Q: A tyrosine sits on a strand of human PHLDB1 (pleckstrin homology-like domain family B member 1), near a helix bearing both charged and hydrophobic side chains. What does a nanobody need to fit this site?

The target is: SKVCRGYLVKMGGKIKSWKKRWFVFDRLKRTLSYYVDKHETKLKGVIYFQAIEEVYYDHLRSAAKKRFFRFTMVTESPNPALTFCVKTHDRLYYMVAPSAEAMRIWMDVIVTGAE

The starting nanobody is: EVQLVESGGGLVQPGGSLRLSCAASGFTFDDYYMSWVRQAPGKGLEWIGRIYSGGSTSYNPSLKSLVTISRDNSKNTLYLQMNSLRAEDTATYYCARELYFKRTDSSGKVTYYMDVWGQGTTVTVSS

This is the structural model for those sequences.
């Protein structure tokens, strides 16, 4: 699809807390934007597709880290099983989806958009 | 133990169709991207396509009209449907698990890491 919209919980940039944000994926604009809420009147950030370096499921990366280092992650998600990550050159975004199906849909649109 | 097992290969006439299966075990299949790759006798590896965890697909442009990749997460199974087969499609076909999306250089080129492979199933297209 060309556009995907929905709430995801993300780790904040300046204040390190989990915040609910309204995300808008736009394939034509080549952006993943997020707003305070669904009214889309206050933009909080934009992730440009060309800036995306990695996209991965947090629990798969965390299992690899535990096997290698035998310790938990540096940043703890309120629901690791529903967390996916988007890495850009200057930031690592952690997003928590409302369901496994939603998580897979968001992963699909972001990965295929960033290709 | 993580395992991928391909099946469904065999001898098929030119113009025919064939569906290959890849049975997965030992991991959470639903969360992984999966690819099909083939190797013709005496040739290098040729990427066929990928199915993402949410069901989206990407294909090698040269094969896109001939193949369809699907998955049935309830059966932990990946499929490759091939149509209008030609002698040049004779190859060993492998399924592979991919971990995640990663850009590998400054040009922005995208690559994926294939960490587990099946042993392959052989397709021979001959009249």
């Amino acid at each position: 699809s060309k556009v995907c919209r929905g709430y995801l919980v993300k780790m904040g940039g300046k204040i390190k807390s989990w915040k609910k944000r309204w995300f808008v994926f736009d394939r034509l604009k080549r952006t993943l934007s997020y707003y305070v809420d669904k009214h889309e009147t206050k933009l909080k950030g934009v992730i440009y597709f060309q800036a995306i370096e990695e996209v991965y499921y947090d629990h798969l990366r965390s299992a690899a880290k535990k096997r290698f280092f035998r310790f938990t992650m540096v940043t703890e998600s309120p629901n690791p099983a529903l967390t996916f990550c988007v890495k850009t050159h200057d930031r690592l975004y952690y997003m928590v989806a409302p369901s496994a199906e939603a998580m897979r849909i968001w992963m699909d649109v972001i990965v295929t958009g960033a290709e | 133990e993580v395992q991928l097992v391909e099946s469904g290969g065999g001898l098929v006439q030119p113009g025919g169709s064939l569906r290959l299966s890849c049975a997965a075990s030992g991991f959470t299949f639903d969360d992984y991207y999966m690819s099909w790759v083939r190797q013709a006798p005496g040739k290098g590896l040729e990427w066929i396509g990928r199915i993402y965890s949410g069901g989206s697909t990407s294909y090698n442009p040269s094969l896109k009209s001939l193949v369809t990749i699907s998955r049935d997460n309830s059966k932990n199974t990946l499929y490759l449907q091939m149509n209008s087969l030609r002698a040049e499609d004779t190859a060993t076909y492998y399924c592979a698990r991919e971990l995640y999306f990663k850009r590998t250089d400054s040009s922005g080129k995208v690559t994926y890491y294939m960490d587990v492979w099946g042993q392959g199933t052989t397709v021979t297209v001959s009249s």

A: Nothing here is measured; structures and binding effects alike are a model's predictions. Numbering runs sequentially along each chain, not by an antibody scheme. Edited residues are always the binder's, and the residues they touch are the target's.

Q: Round one is Phe101→Trp + Val110→Thr, in CDR3. Phe101 pairs backbones with Val55 and lies among Glu53, Glu54, Val111, Ala114 and Glu115; Val110 touches Glu115. Do these edits impair binding?

A: Yes, predicted binding is impaired, so the start remains the baseline. No reliable pose emerges. Tryptophan may be too bulky between strand and helix, but the two effects aren't separated.

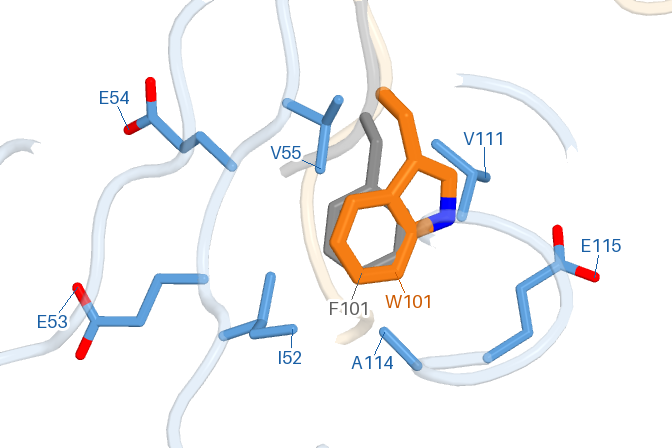
Phe101→Trp, old side chain gray and new orange, with target residues including Val55, Val111 and Ala114 in blue. Each close-up shows one of several predicted models, with close polar atoms joined by dashes; the discussion ignores those that don't recur across predictions.

Q: Tyr33, in CDR1, rests on Val111. How would you characterise the impact of Tyr33→Phe + Val110→Thr on the bound state?

A: The modelled bound state is stabilised, and this becomes the baseline. Phe33 reaches Met107 as well as Val111, while Thr110 only grazes Glu115. Dropping the hydroxyl plausibly suits this hydrophobic face of the helix.

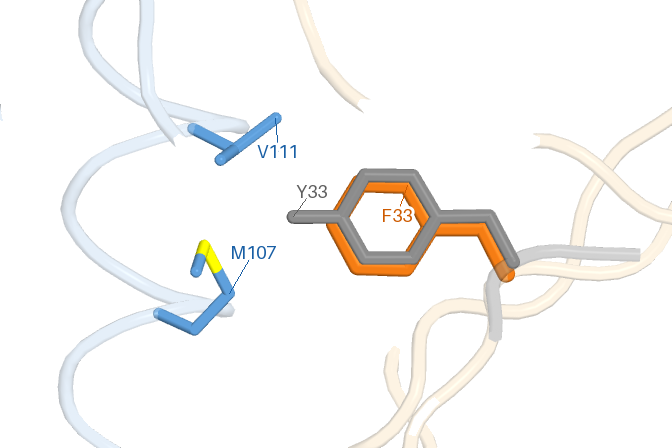
Tyr33→Phe beside target Met107 and Val111.

Q: Phe33 touches those two, and Tyr100 lies against Tyr56 and Arg61. What's the verdict on Phe33→Trp + Tyr100→Thr?

A: Unfavourable, with weaker predicted binding. Trp33 adds packing with Val55 and Tyr57 and hydrogen bonds to Tyr57 and Asp108. Thr100 keeps Tyr56 and bonds to Arg61, but binder Ser53 loses Tyr57. That loss, or the shorter side chain at 100, may outweigh the gains.

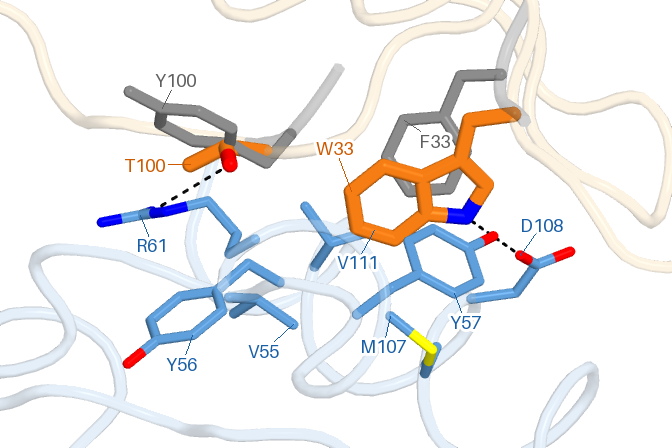
Phe33→Trp + Tyr100→Thr with target Tyr56, Tyr57, Arg61 and Asp108.

Q: Phe33→Tyr + Leu99→Val alters the ring on Met107 and Val111, and a leucine with no lasting contact. Is binding enhanced?

A: No, it is predicted to be greatly diminished, with no dependable pose to explain why. The restored hydroxyl may hurt, and valine may alter the shape of CDR3.

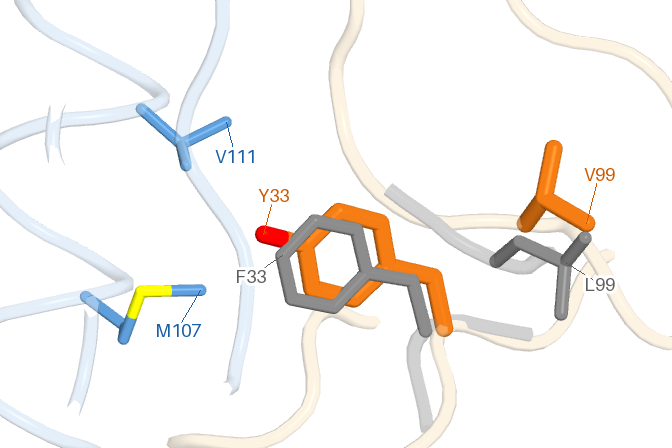
Phe33→Tyr + Leu99→Val with target Met107 and Val111.

Q: Lys102 lies against Glu54. Does Phe33→Tyr + Lys102→Val impair binding?

A: Yes, computed binding is impaired. Tyr33 loses Met107, Val102 only brushes Glu53 and Glu54, and binder Leu99 picks up Leu60. Both returns to tyrosine fare worse, suggesting phenylalanine suits position 33 better, though neither comes alone.

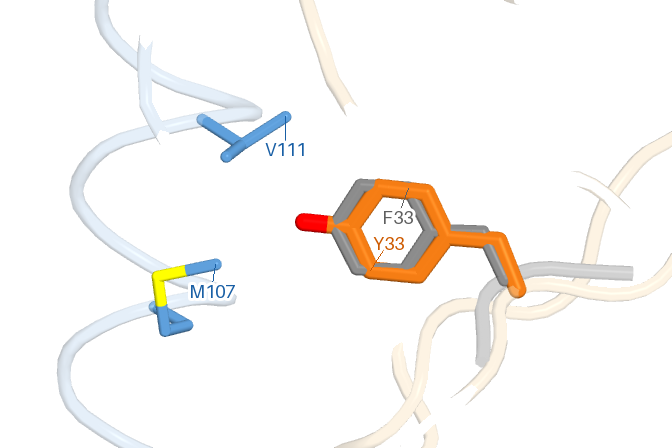
Phe33→Tyr beside target Met107 and Val111.

Q: Next is Asp31→Leu + Phe33→Trp + Leu99→Ile + Asp105→Pro. Asp31 touches Tyr57, bonds to His59 and salt-bridges Arg104; Phe33 covers Met107 and Val111; the others lack steady partners. How is the bound state affected?

A: It is predicted to be stabilised, and all four edits enter the baseline. Leu31 trades the salt bridge for packing against Ala100 and Met103. Trp33 spans Val55, Tyr57, Met107 and Val111 and bonds to Asp108. Ile99 meets Tyr57 and Leu60, and Pro105 meets Glu53. The backbones of binder residues 31, 33 and 99 all hydrogen-bond to Tyr57, so enclosing that tyrosine probably helps.

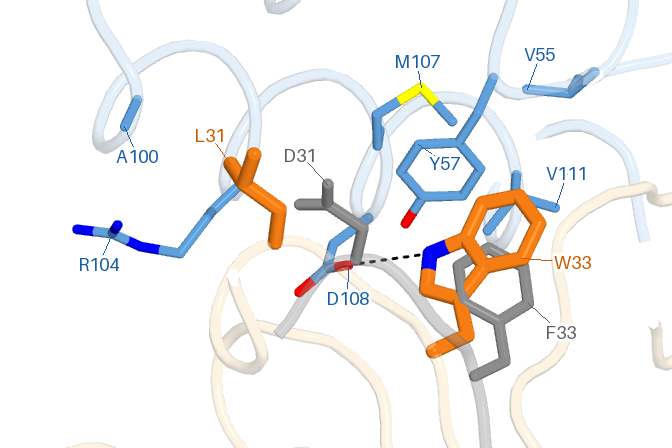
Asp31→Leu + Phe33→Trp with target Tyr57, Ala100, Met107 and Asp108.

Q: What's the verdict on Leu31→Asp + Trp33→Tyr + Pro105→Asp, which replaces two partners of Tyr57 and one of Glu53?

A: Unfavourable, with far weaker predicted binding and no trustworthy pose. Lost hydrophobic packing in CDR1 is a likely contributor, and an acid near Glu53 could add repulsion.

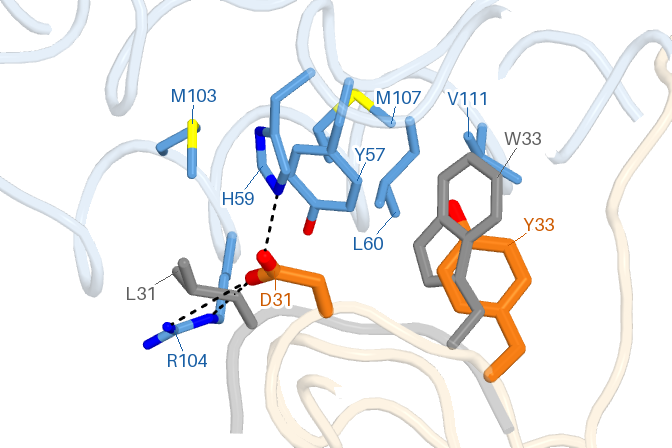
Leu31→Asp + Trp33→Tyr with target Tyr57, Met103, Arg104 and Met107.

Q: Tyr52, in CDR2, covers Asp108, Val111 and Thr112 and bonds to Glu115; Ile99 sits against Tyr57 and Leu60. Is binding enhanced by Tyr52→His + Ile99→Glu?

A: No, it is sharply diminished in the model, which cannot place the binder with confidence. Glutamate would put a charge in a hydrophobic spot, and histidine may not reach Glu115. Either could be responsible.

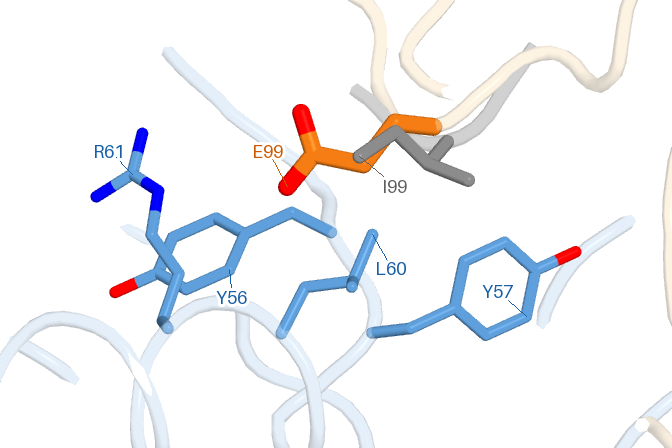
Ile99→Glu with target Tyr56, Tyr57, Leu60 and Arg61.

Q: Consider Leu31→Met + Tyr32→Gly + Tyr100→Ile + Arg103→His. Leu31 touches Ala100 and Met103; Tyr32 contacts Tyr57, His59 and Leu60; Tyr100 contacts Glu54 and Tyr56; Arg103 bonds to the backbones of Phe49, Gln50, Ile52, Glu53 and Ala114. Is binding impaired?

A: Yes, the predicted impairment is large. Met31 keeps leucine's contacts, but Gly32 scarcely reaches Tyr57 and Ile100 loses Glu54. His103 retains hydrogen bonds only to Ile52 and Glu53, probably because it lacks arginine's reach and multiple donors. The blame can't be divided.

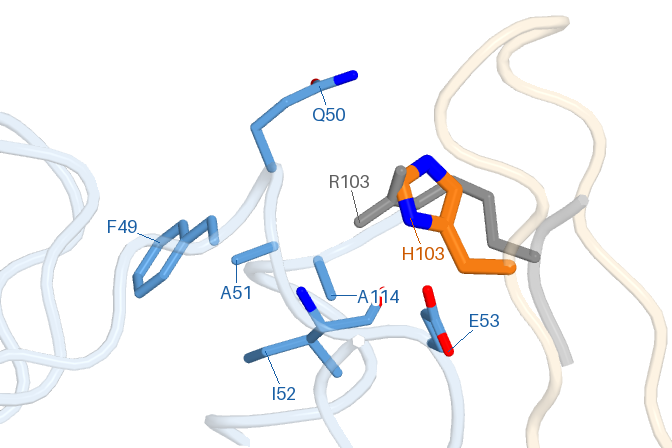
Arg103→His with target Phe49, Gln50, Ile52, Glu53 and Ala114.

Q: Leu31→Asp + Ile99→Leu + Pro105→Asp reverts residues touching Ala100, Met103, Tyr57, Leu60 and Glu53. How would you characterise the impact?

A: The modelled bound state is strongly destabilised. Asp31 regains Arg104 but gives up the hydrophobic packing, Leu99 lacks the backbone bond to Tyr57, and Asp105 leaves Glu53. Binder Tyr112 also loses Val111 and Glu115. Trp33 is still present, so it apparently cannot deliver round six's gain alone.

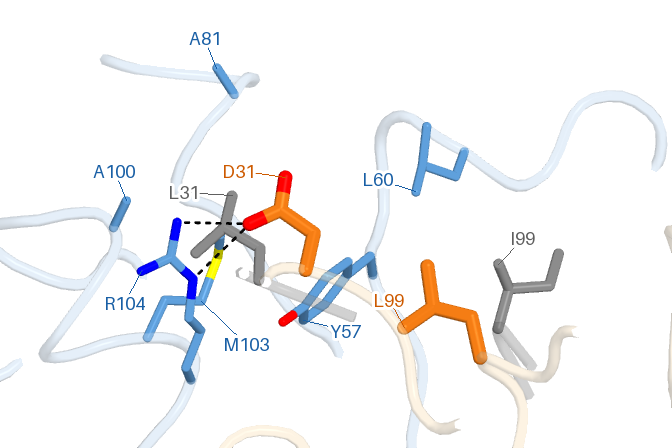
Ile99→Leu + Leu31→Asp with target Tyr57, Leu60, Met103 and Arg104.

Q: What's the verdict on Glu98→Asp + Tyr100→Lys + Lys102→Ile + Thr104→Asn + Ser107→Thr? Tyr100 bonds to Glu54 and leans on Tyr56. Glu98 skims Tyr57, Lys102 skims Glu53 and Glu54, and the others have no steady contact.

A: Favourable: predicted binding improves, and all five join the baseline. Lys100 salt-bridges Glu54 while keeping Tyr56; the rest make little or no contact. A positive charge by this acidic strand is the likeliest explanation, though it isn't isolated.

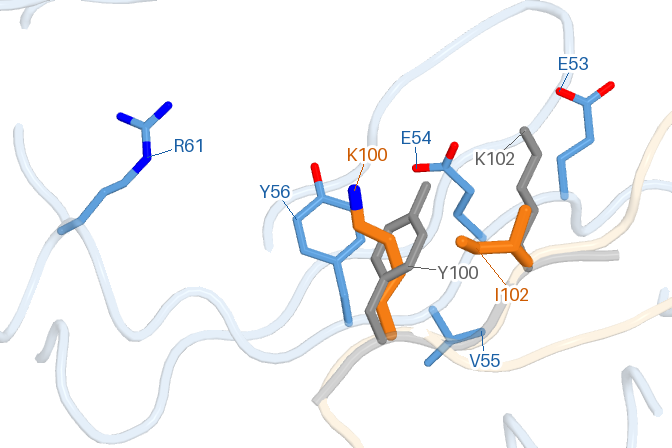
Tyr100→Lys + Lys102→Ile with target Glu53, Glu54 and Tyr56.

Q: In CDR2, Gly54 bonds through its backbone to Asp108, and Ser58 has no regular partner. Is binding enhanced by Gly54→Ser + Ser58→Asn?

A: No, predicted binding is essentially unaltered, and the baseline stands. Ser54 adds a hydrogen bond to Asp108, but binder Asp30 and Arg50 lose their salt bridges to Arg104 and Glu115. The changes may cancel.

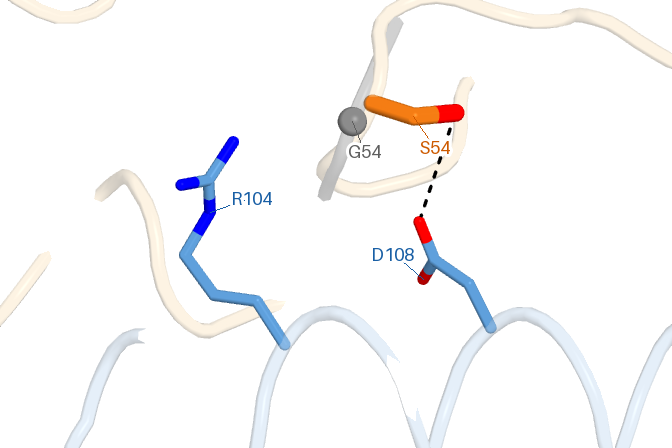
Gly54→Ser beside target Arg104 and Asp108.

Q: Ser53 touches Arg104 and, like Gly54, bonds to Asp108. Does Ser53→Thr + Gly54→Arg impair binding?

A: No, it improves predicted binding and becomes the baseline. Thr53 adds packing against Asp108 and a bond to the backbone of Arg104. Arg54 salt-bridges Asp108 and lies along Ile105, so its charged tip and long stem both seem to suit the helix.

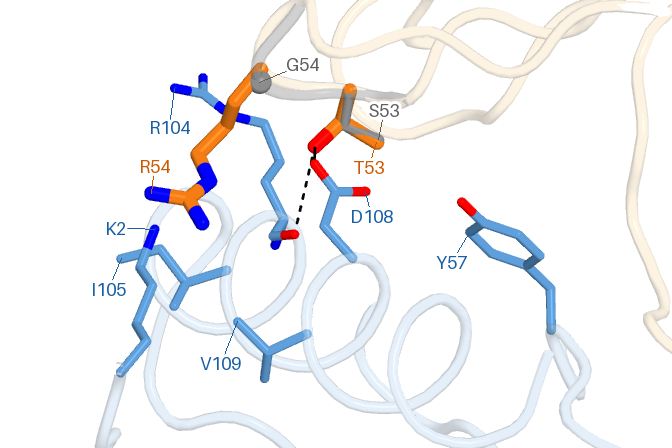
Ser53→Thr + Gly54→Arg with target Arg104, Ile105 and Asp108.

Q: With Thr53 against Arg104 and Asp108, what does Thr53→Ser alone do to the bound state?

A: It is slightly destabilised in the model, so threonine stays. Serine keeps the hydrogen bonds to Asp108 but loses the packing there and the bond to Arg104. Threonine's methyl seems to help modestly, suggesting Arg54 also contributes to the previous gain.

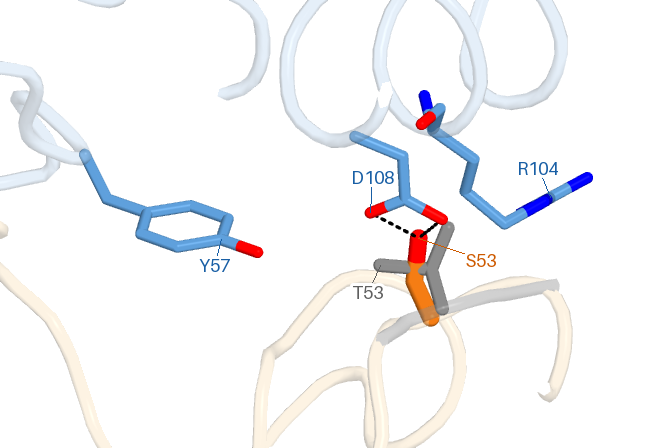
Thr53→Ser with target Tyr57, Arg104 and Asp108.

Q: Ser56→Lys + Ser106→Lys + Lys109→Glu changes residues with no stable contact. Is binding enhanced?

A: No, it is expected to be essentially unaltered, and the edits aren't kept. Lys56 just brushes Thr112 and the others stay unengaged, so these charges are probably too peripheral to matter.

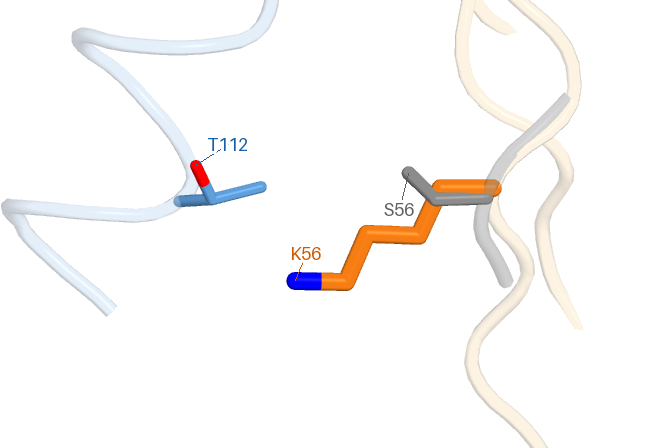
Ser56→Lys beside target Thr112.

Q: Leu31 contacts Tyr57, Ala100, Met103 and Arg104, while Thr53 and Arg54 hold Asp108. What's the verdict on Leu31→Asp + Thr53→Ser + Arg54→Tyr?

A: Unfavourable, with weaker computed binding. Asp31 salt-bridges Arg104 but leaves Ala100 and Met103, and Ser53 holds Asp108 only through its backbone. Tyr54 rests on Arg104 and Ile105 but cannot form a salt bridge. The backbone bonds from binder residues 31, 33 and 99 to Tyr57 also vanish, so the cost is probably shared.

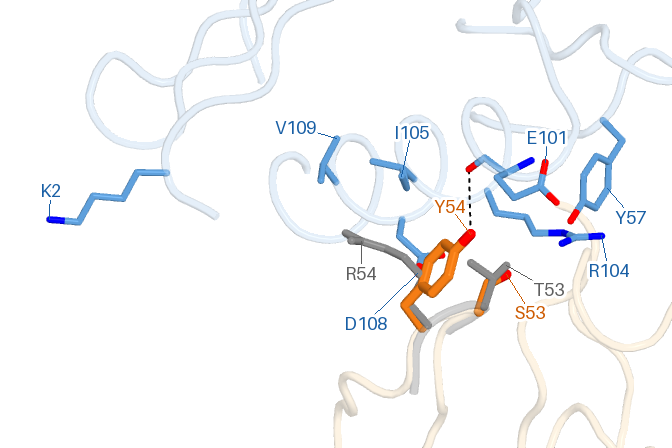
Arg54→Tyr + Thr53→Ser with target Arg104, Ile105 and Asp108.

Q: Which design is best overall?

A: Round thirteen's, which has a confidently modelled interface and is predicted to bind far better than the start. It accumulates the edits of rounds two, six, eleven and thirteen.

Its sequence is: EVQLVESGGGLVQPGGSLRLSCAASGFTFDLYWMSWVRQAPGKGLEWIGRIYTRGSTSYNPSLKSLVTISRDNSKNTLYLQMNSLRAEDTATYYCARDIKFIRNPSTGKTTYYMDVWGQGTTVTVSS

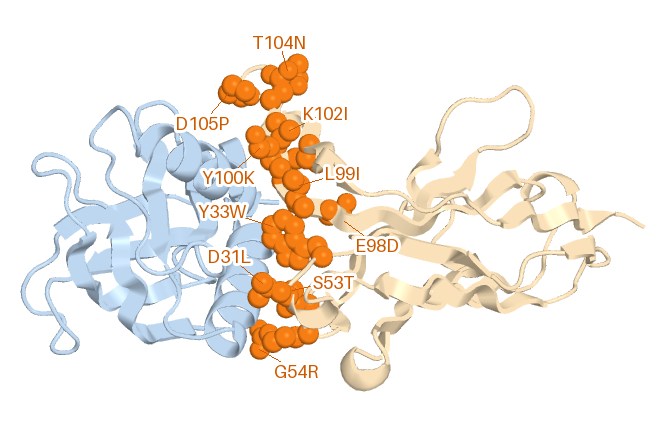
The final complex, target pale blue and binder pale orange, with side chains that differ from the start as orange spheres.

Q: So what does this target want from a binder?

A: The predictions favour surrounding target Tyr57 and the neighbouring helix face with hydrophobic side chains and backbone hydrogen bonds, supplied by binder Leu31, Tyr32, Trp33 and Ile99 together. They favour keeping binder Phe101 between strand and helix, Tyr52 reaching Glu115, and Arg103 bonding to the target backbone. Around that core, they favour positive charges paired with particular target acids, Lys100 with Glu54 and Arg54 with Asp108, and slightly prefer threonine to serine at binder position 53.

They disfavour designs with acids at binder positions 31 or 99, tyrosine at 33, a larger ring at 101, or shorter side chains at 32, 52 or 103, although those lessons come from combined edits. Charges with no partner on the target appear to add nothing.